The target is an anti-sigma factor antagonist.

Target sequence: MSFRVQREGPRVQLSGTVEHASAVAAREALVRALDGLSGEVVLELSGLESASSVSISVLLRVMAEADRRKLELRLESMPRRLFEMARVSGLDSILPIESLSG

Starting nanobody binder, numbered sequentially: QVQLVESGGGSVQPGGSLRLSCVVSGYTSGIKYIGWFRQVPGKGLEWVSGITWKTGTTYYADSVKGRFTISQDNAKNTVYLQMNSLKPEDTAMYYCAAIGPSPSGSGVSFYWGKGTQVTVSS

A model of the two together, with the target as the first chain:
């Protein structure tokens, strides 16, 4: 089970599955994808299939790093299952969620 | 700056109980939420429970619901995690974290403690 991080300019796509075994690698790949960026950055999530406490924690860590770098990170096309995880965790109003997907 | 200090960790047998404390100090005006997270070496950080700062609405991961209780003492700026019916799977380093909108309005501010170890073994 695996994830993929792809970057095109200020858009970073995270897809696949993030679990306990891959969470550190996923966080590190996302942080590296922020290298050299400035201003607004979009983290596109439509392909993310996991919706767990681990997935939310990875997103929180990446957003905190983006804030440290003075980047304006937005979350785009968040899958509804992941959004529901954020909502039941009480984090839905804190996260910079731009849009949801299907 | 916000500082968080966890305490209350230790070793217990399966079925035992521990109460973790998280003392929050410093510049707290931007905090919206305090969360407990846990991490086993080599694995990802896992959200466990959360509470809205001062207003006290509580949230729990399914894996701990019914066994753990998060609470806060507003007068002491302290958040607690009462952990009952502990299982070996609960063994981890436990961190509290303060979370809120970035002052710049563009992201999330996130402050961590150093963690407190919980070990559940026979």
């Amino acid at each position: 089970m695996s994830f993929r991080v792809q970057r095109e300019g200020p858009r970073v796509q995270l897809s696949g599955t993030v679990e306990h075994a891959s969470a550190v690698a996923a966080r590190e790949a996302l942080v590296r994808a922020l290298d050299g960026l400035s201003g607004e950055v979009v983290l596109e999530l439509s392909g993310l299939e996991s919706a767990s406490s681990v997935s939310i924690s990875v997103l929180l860590r990446v957003m905190a790093e983006a804030d440290r770098r003075k980047l304006e990170l937005r979350l785009e096309s968040m899958p509804r299952r992941l959004f529901e995880m954020a909502r039941v965790s009480g984090l839905d109003s804190i996260l910079p969620i731009e849009s949801l997907s299907g | 700056q916000v500082q968080l200090v966890e305490s209350g960790g230790g070793s217990v047998q399966p079925g035992g109980s521990l109460r973790l404390s998280c003392v929050v100090s410093g510049y707290t005006s931007g905090i919206k939420y305090i969360g407990w997270f846990r991490q086993v070496p080599g694995k990802g950080l896992e959200w466990v429970s959360g509470i809205t700062w001062k207003t006290g609405t509580t949230y729990y991961a399914d894996s701990v619901k019914g066994r753990f209780t998060i609470s806060q003492d507003n007068a002491k700026n302290t958040v607690y995690l009462q952990m009952n019916s502990l299982k070996p799977e609960d063994t981890a380093m436990y961190y509290c974290a303060a979370i809120g909108p970035s002052p710049s309005g563009s992201g999330v501010s996130f402050y961590w403690g150093k963690g407190t170890q919980v070990t559940v073994s026979s």

Every structure and binding outcome here is a computational prediction, not a measured result.

In the starting design, the first incumbent, binder Tyr33 in CDR1 hydrogen-bonds to the backbone of target Ser89 and rests against Ser89, Gly90, Leu91 and Ile94. Binder Gly100 in CDR3 grazes target Ile94. Is p.Tyr33Phe/p.Gly100Asp likely to strengthen binding?

No, it is predicted to weaken it greatly, and no reliable bound structure emerges. Losing the hydroxyl or placing a charge beside a hydrophobic residue could each be responsible.

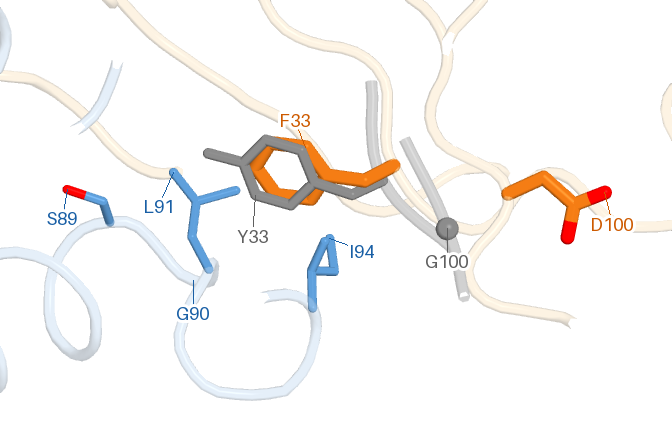
Substitutions p.Tyr33Phe/p.Gly100Asp beside target Ser89, Gly90, Leu91 and Ile94, with old side chains gray, new ones orange and target residues blue. Each close-up shows one of several predicted models, with close polar atoms joined by dashes; the text counts only contacts that most of the models share.

With Tyr33 still bonded to target Ser89, would p.Tyr33Ile bind less or more avidly than the incumbent?

About equally avidly, by prediction, so Tyr33 stays. Isoleucine loses the hydrogen bond and touches only target Gly90 and Ile94. However, binder Ile99 now reaches target Leu91 and binder Val108 reaches Ile94, which may compensate.

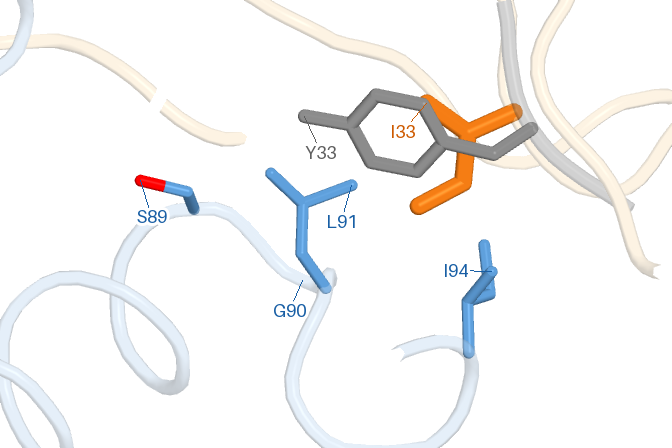
Substitution p.Tyr33Ile beside target Ser89, Gly90, Leu91 and Ile94.

In CDR3, binder Ser106 lies against target Glu72, and binder Val108 against target Met63. Does p.Ser106Thr/p.Val108Ile loosen the binder's hold?

No, the modelled hold becomes firmer, and this variant becomes the incumbent. Thr106 only brushes Glu72, while Ile108 spans target Leu60, Met63 and Ile94. Its extra carbon plausibly fills that hydrophobic patch better, although neither substitution is tested alone.

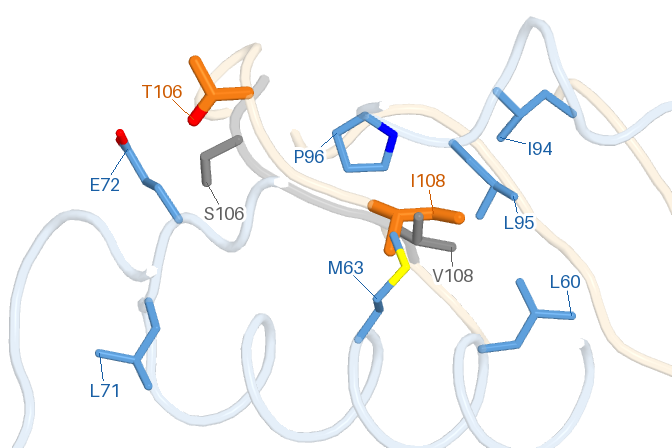
Substitutions p.Ser106Thr/p.Val108Ile near target Leu60, Met63, Glu72 and Ile94.

Binder Tyr33 now bonds to the target's Ser89 backbone and contacts Gly90, Leu91 and Ile94. Does p.Tyr33His reduce affinity?

Yes, predicted affinity falls, and the substitution is dropped. Histidine keeps Leu91 and Ile94 but loses Gly90 and the bond. Its ring is probably too short to reach Ser89 and too polar to compensate through packing.

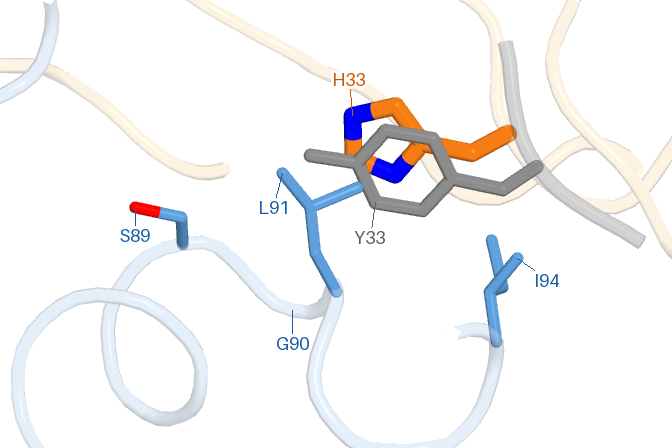
Substitution p.Tyr33His beside target Ser89, Gly90, Leu91 and Ile94.

Is p.Tyr33Phe alone, which removes just the hydroxyl from the residue bonded to target Ser89, likely to strengthen binding?

No, it is expected to weaken it greatly, so Tyr33 remains. The ring still touches target Gly90, Leu91 and Ile94, but the bond disappears. Binder Tyr59 gains target Val88, while binder Trp47 loses target Met85. The hydroxyl seems important with a ring here, though the contacts do not fully explain why isoleucine manages without it.

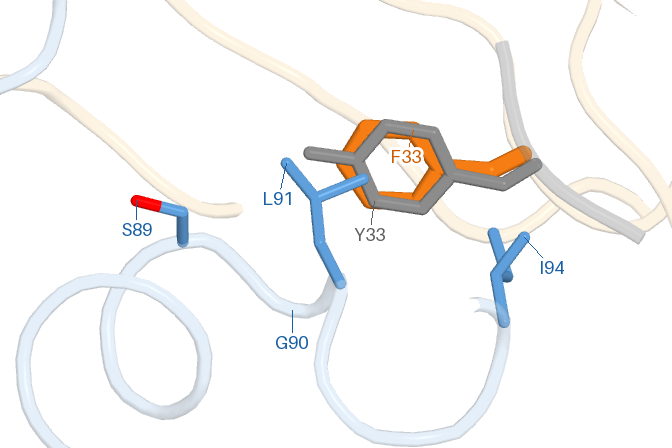
Substitution p.Tyr33Phe beside target Ser89, Gly90, Leu91 and Ile94.

At this step, binder Phe110 in CDR3 contacts only target Leu60. Would p.Phe110Leu bind less or more avidly?

More avidly, the model predicts, making it the new incumbent. Leu110 meets target Leu60, Arg61 and Ala64, and binder Ile108 also gains Ala64. A smaller, branched side chain may settle against this helix more easily than a rigid ring.

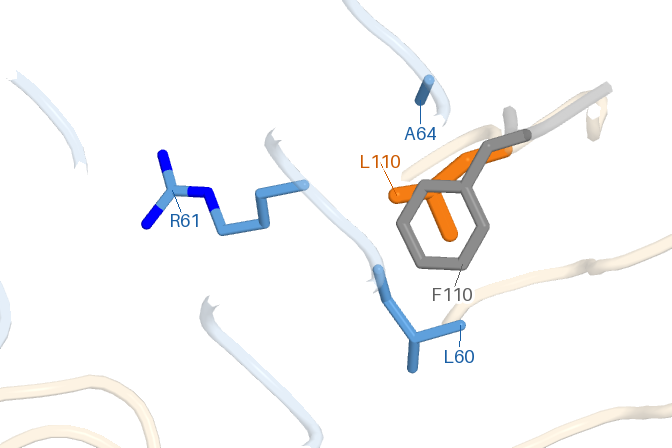
Substitution p.Phe110Leu beside target Leu60, Arg61 and Ala64.

Binder Tyr59 in CDR2 rests on target Ser89 and Gly90. Does p.Tyr59Phe loosen the hold?

No, the predicted hold is essentially unaffected, and the incumbent stands. Phenylalanine makes the same contacts, suggesting that this position works through its ring and has little need of the hydroxyl.

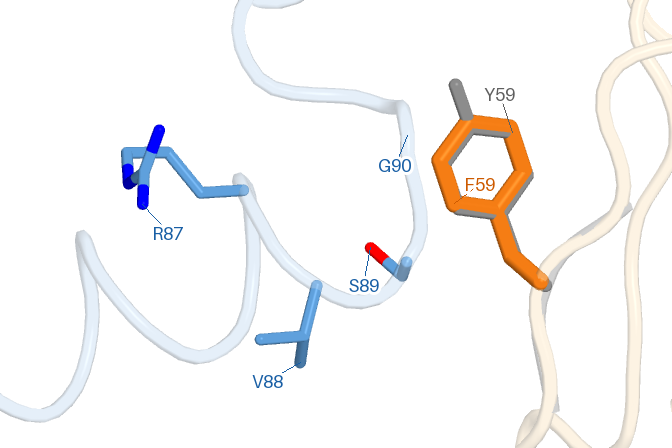
Substitution p.Tyr59Phe beside target Arg87, Val88, Ser89 and Gly90.

Binder Ser104 in CDR3 hydrogen-bonds to target Asp67. Does p.Ser104Tyr reduce affinity?

Yes, computed affinity declines, so serine stays. Tyrosine gives up the bond and merely skims target Lys70 and Glu72. Binder Lys32 gains target Ile94, but binder Ile99 loses it, and framework contacts with target Ser53 and Val54 thin out. The bulky ring probably cannot place its hydroxyl where serine does.

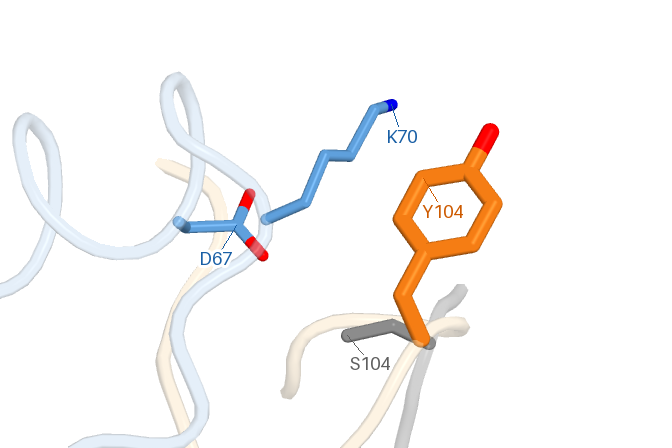
Substitution p.Ser104Tyr beside target Asp67 and Lys70.

Binder Lys32 in CDR1 grazes target Ile94, while Pro101 in CDR3 has no lasting contact. Is p.Lys32Asp/p.Pro101Lys likely to strengthen binding?

No, it is predicted to be about neutral, and the pair is set aside. Asp32 remains marginal, while Lys101 bonds to the backbone of target Ser93 and leans on Ile94. These additions may be worth little, or the charge reversal at 32 may offset them.

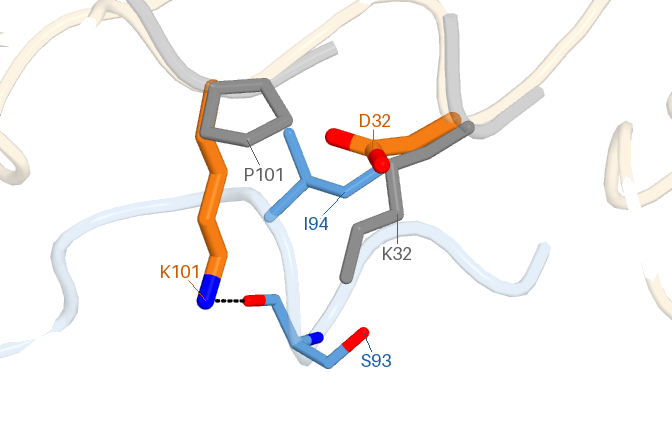
Substitutions p.Lys32Asp/p.Pro101Lys beside target Ser93 and Ile94.

Binder Tyr33 holds the target's Ser89 backbone, Gly107 in CDR3 brushes target Asp67, and Ile108 covers target Leu60, Met63 and Ala64. Would p.Tyr33Phe/p.Gly107Phe/p.Ile108Leu bind less or more avidly?

Far less avidly, by prediction, and it is discarded. Phe107 spreads across target Asp67, Lys70, Leu71 and Glu72, and Leu108 touches Met63 and Ile94. Yet the bond from position 33 vanishes, as do framework bonds to target His20 and Ser53. Since Phe33 alone is very costly, the other substitutions cannot be judged.

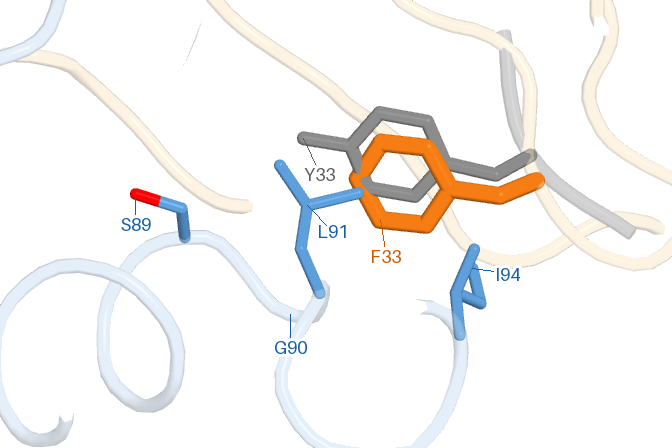
Substitution p.Tyr33Phe beside target Ser89, Gly90, Leu91 and Ile94.

Binder Pro101, Gly105 and Ser109, all in CDR3, make no consistent target contact. Does p.Pro101Lys/p.Gly105Thr/p.Ser109Lys loosen the hold?

No, the modelled hold tightens, and all three enter the incumbent. Lys101 again reaches target Ser93 and Ile94, while binder Ile99 loses Ile94. Thr105 hydrogen-bonds to target Asp67 and touches Lys70 and Glu72, Lys109 forms a salt bridge with Asp67, and binder Thr106 gains bonds to Glu72. Supplying this acidic edge with hydrogen-bond donors and positive charge plausibly helps, though no single substitution can claim the gain.

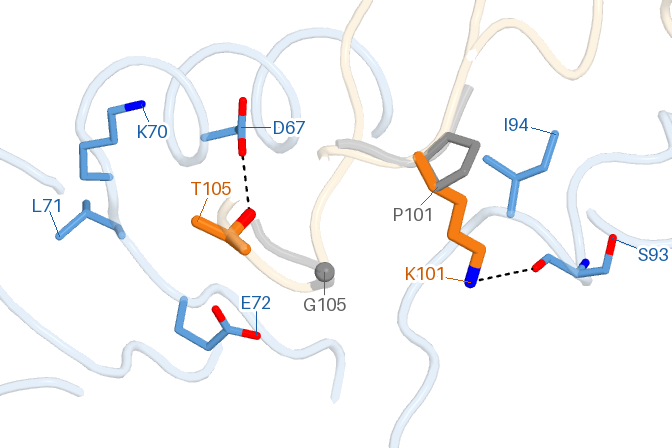
Substitutions p.Pro101Lys/p.Gly105Thr near target Asp67, Lys70, Glu72, Ser93 and Ile94.

Binder Tyr33 and Tyr59 both rest on target Ser89 and Gly90, and Ile99 in CDR3 meets target Leu60. Does p.Tyr33Gly/p.Tyr59Asn/p.Ile99Glu reduce affinity?

Yes, predicted affinity drops sharply, no dependable complex is found, and the incumbent stands. Removing both rings while putting a charge against leucine probably dismantles much of the hydrophobic contact, but the individual costs are unknown.

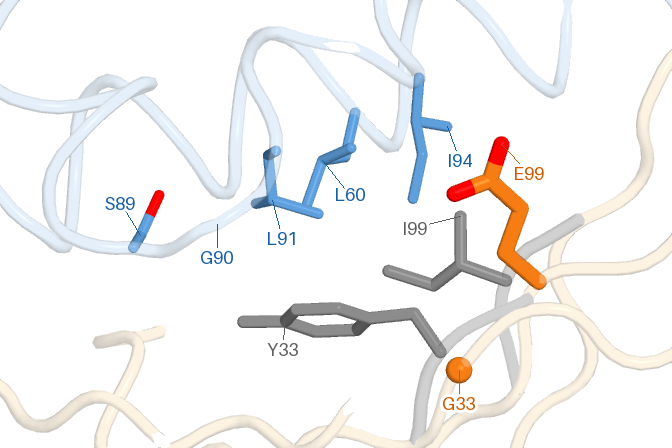
Substitutions p.Tyr33Gly/p.Ile99Glu laid onto the incumbent's pose, near target Leu60, Ser89, Gly90, Leu91 and Ile94.

Binder Tyr59 lies on target Ser89 and Gly90, and Ser102 in CDR3 hydrogen-bonds to target Asp67. Is p.Tyr59Arg/p.Ser102Arg likely to strengthen binding?

No, it is expected to weaken it, and neither is kept. Arg59 adds a bond to the backbone of target Val88, and Arg102 forms a salt bridge with Asp67. However, binder Thr105 loses target Asp67 and Lys70, and binder Ile108 loses target Ala64. The long Arg102 may displace its neighbors, though losing the ring at 59 could also contribute.

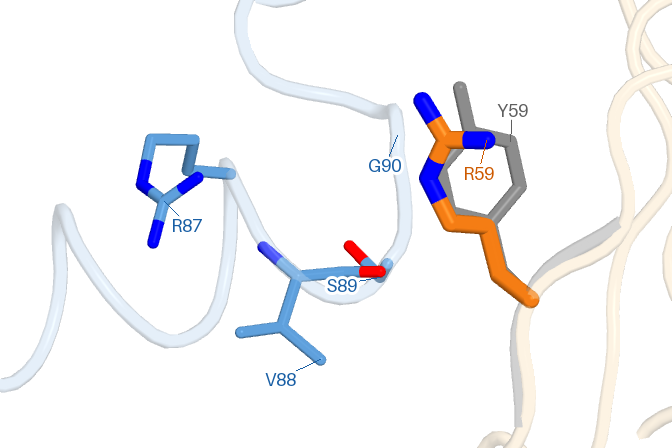
Substitution p.Tyr59Arg beside target Arg87, Val88, Ser89 and Gly90.

Binder Ile99 contacts target Leu60, while binder Lys101 engages target Ser93 and Ile94. Would p.Ile99Phe/p.Lys101Leu bind less or more avidly?

Much less avidly, the model indicates, so the incumbent remains. Phe99 touches Leu60 and Ile94, but Leu101 disengages. Binder Trp47 loses its bonds to target Ser53, and binder Glu46 loses target Val54. The larger residue at 99 may shift the whole binder, although its effect cannot be separated from losing lysine.

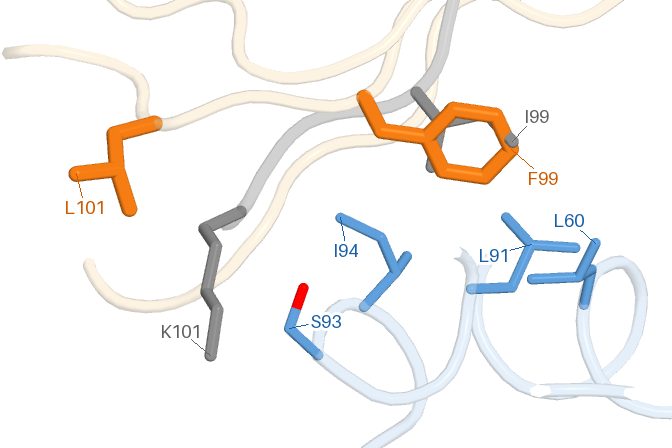
Substitutions p.Ile99Phe/p.Lys101Leu near target Leu60, Leu91, Ser93 and Ile94.

Binder Tyr59 covers target Ser89 and Gly90, and binder Leu110 sits against target Leu60, Arg61 and Ala64. Does p.Tyr59Leu/p.Leu110Tyr loosen the hold?

Yes, the predicted hold is reduced, and the pair is rejected. Leu59 only skims target Val88, Ser89 and Gly90, while Tyr110 trades Arg61 for Met63. Some contacts appear elsewhere, but the framework again loses some with target Ser53 and Val54. This fits a preference for a ring at 59 and a smaller side chain at 110, without isolating either.

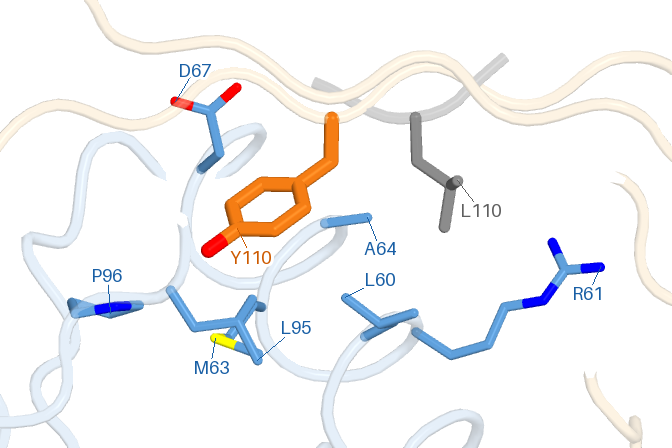
Substitution p.Leu110Tyr near target Leu60, Arg61, Met63 and Ala64.

Binder Tyr33 retains its bond and packing around target Ser89, while binder Ser104 now only brushes target Asp67 and Lys70. Does p.Tyr33Asn/p.Ser104Thr reduce affinity?

Yes, computed affinity falls, and neither carries forward. Asn33 bonds to the backbone of target Gly90 instead and packs only against Ile94, while binder Ile99 switches from target Leu60 to Ile94. Thr104 stays peripheral, so the reduced packing at 33 is the likelier cause.

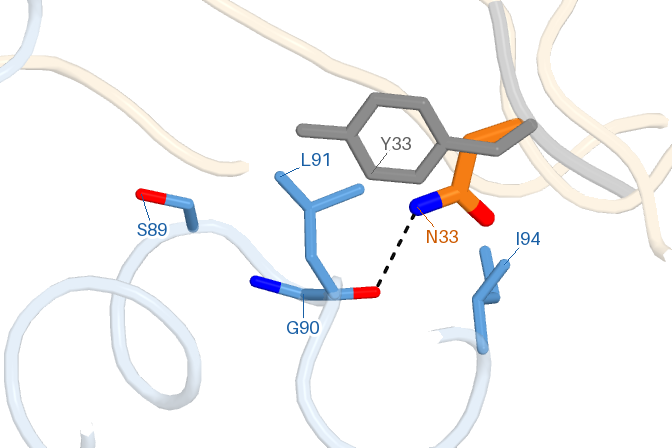
Substitution p.Tyr33Asn beside target Ser89, Gly90, Leu91 and Ile94.

Binder Ser102 still hydrogen-bonds to target Asp67. Is p.Ser102Tyr likely to strengthen binding?

No, it is predicted to weaken it greatly, so serine stays. Tyr102 finds no stable contact. Binder Lys101 also loses target Ile94, Thr105 loses target Lys70, and Thr106 loses its backbone bond to target Glu72. As with arginine, a large residue here seems to disturb the surrounding loop.

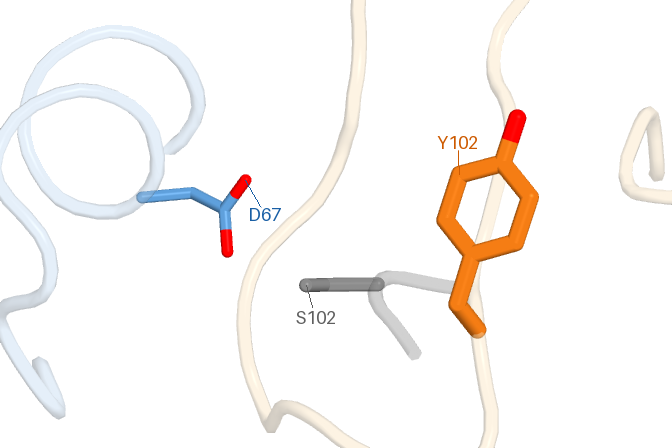
Substitution p.Ser102Tyr near target Asp67.

The best design overall carries p.Pro101Lys/p.Gly105Thr/p.Ser106Thr/p.Val108Ile/p.Ser109Lys/p.Phe110Leu, all in CDR3. It is predicted to bind far better than the start, with a confidently modelled interface.

Final sequence: QVQLVESGGGSVQPGGSLRLSCVVSGYTSGIKYIGWFRQVPGKGLEWVSGITWKTGTTYYADSVKGRFTISQDNAKNTVYLQMNSLKPEDTAMYYCAAIGKSPSTTGIKLYWGKGTQVTVSS

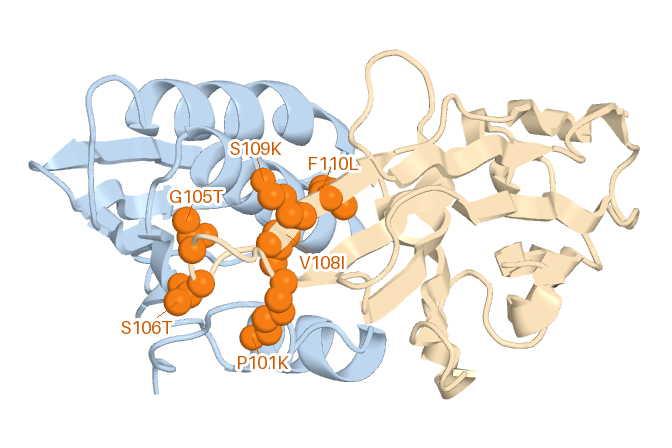
The final complex, with the target pale blue, the binder pale orange and side chains that differ from the start as orange spheres.

Against the target's hydrophobic Leu60, Met63, Ala64 and Ile94, the predictions favor branched aliphatic side chains: binder Ile99, Ile108 and Leu110. Around target Ser89 and Gly90, they favor tyrosine at binder position 33, offering both packing and a backbone hydrogen bond, and an aromatic ring at 59. At target Asp67 and Glu72, they favor small hydroxyl-bearing residues at 102, 105 and 106 together with Lys109, while Lys101 reaches target Ser93.

The binder's framework carries the remaining interface, although no step varies it. Phe37, residues 43 to 47 and Trp112 together cover target His20, Ser53, Val54, Ser57, Leu60, Arg61, Met85 and Ser89, and several poorer variants loosen these contacts.

The predictions argue against phenylalanine or histidine at binder position 33 and against bulk at 102 or 104. Less certainly, they disfavor a ring or charge at 99 and a ring at 110. They also favor preserving the existing contacts over adding one that displaces its neighbors.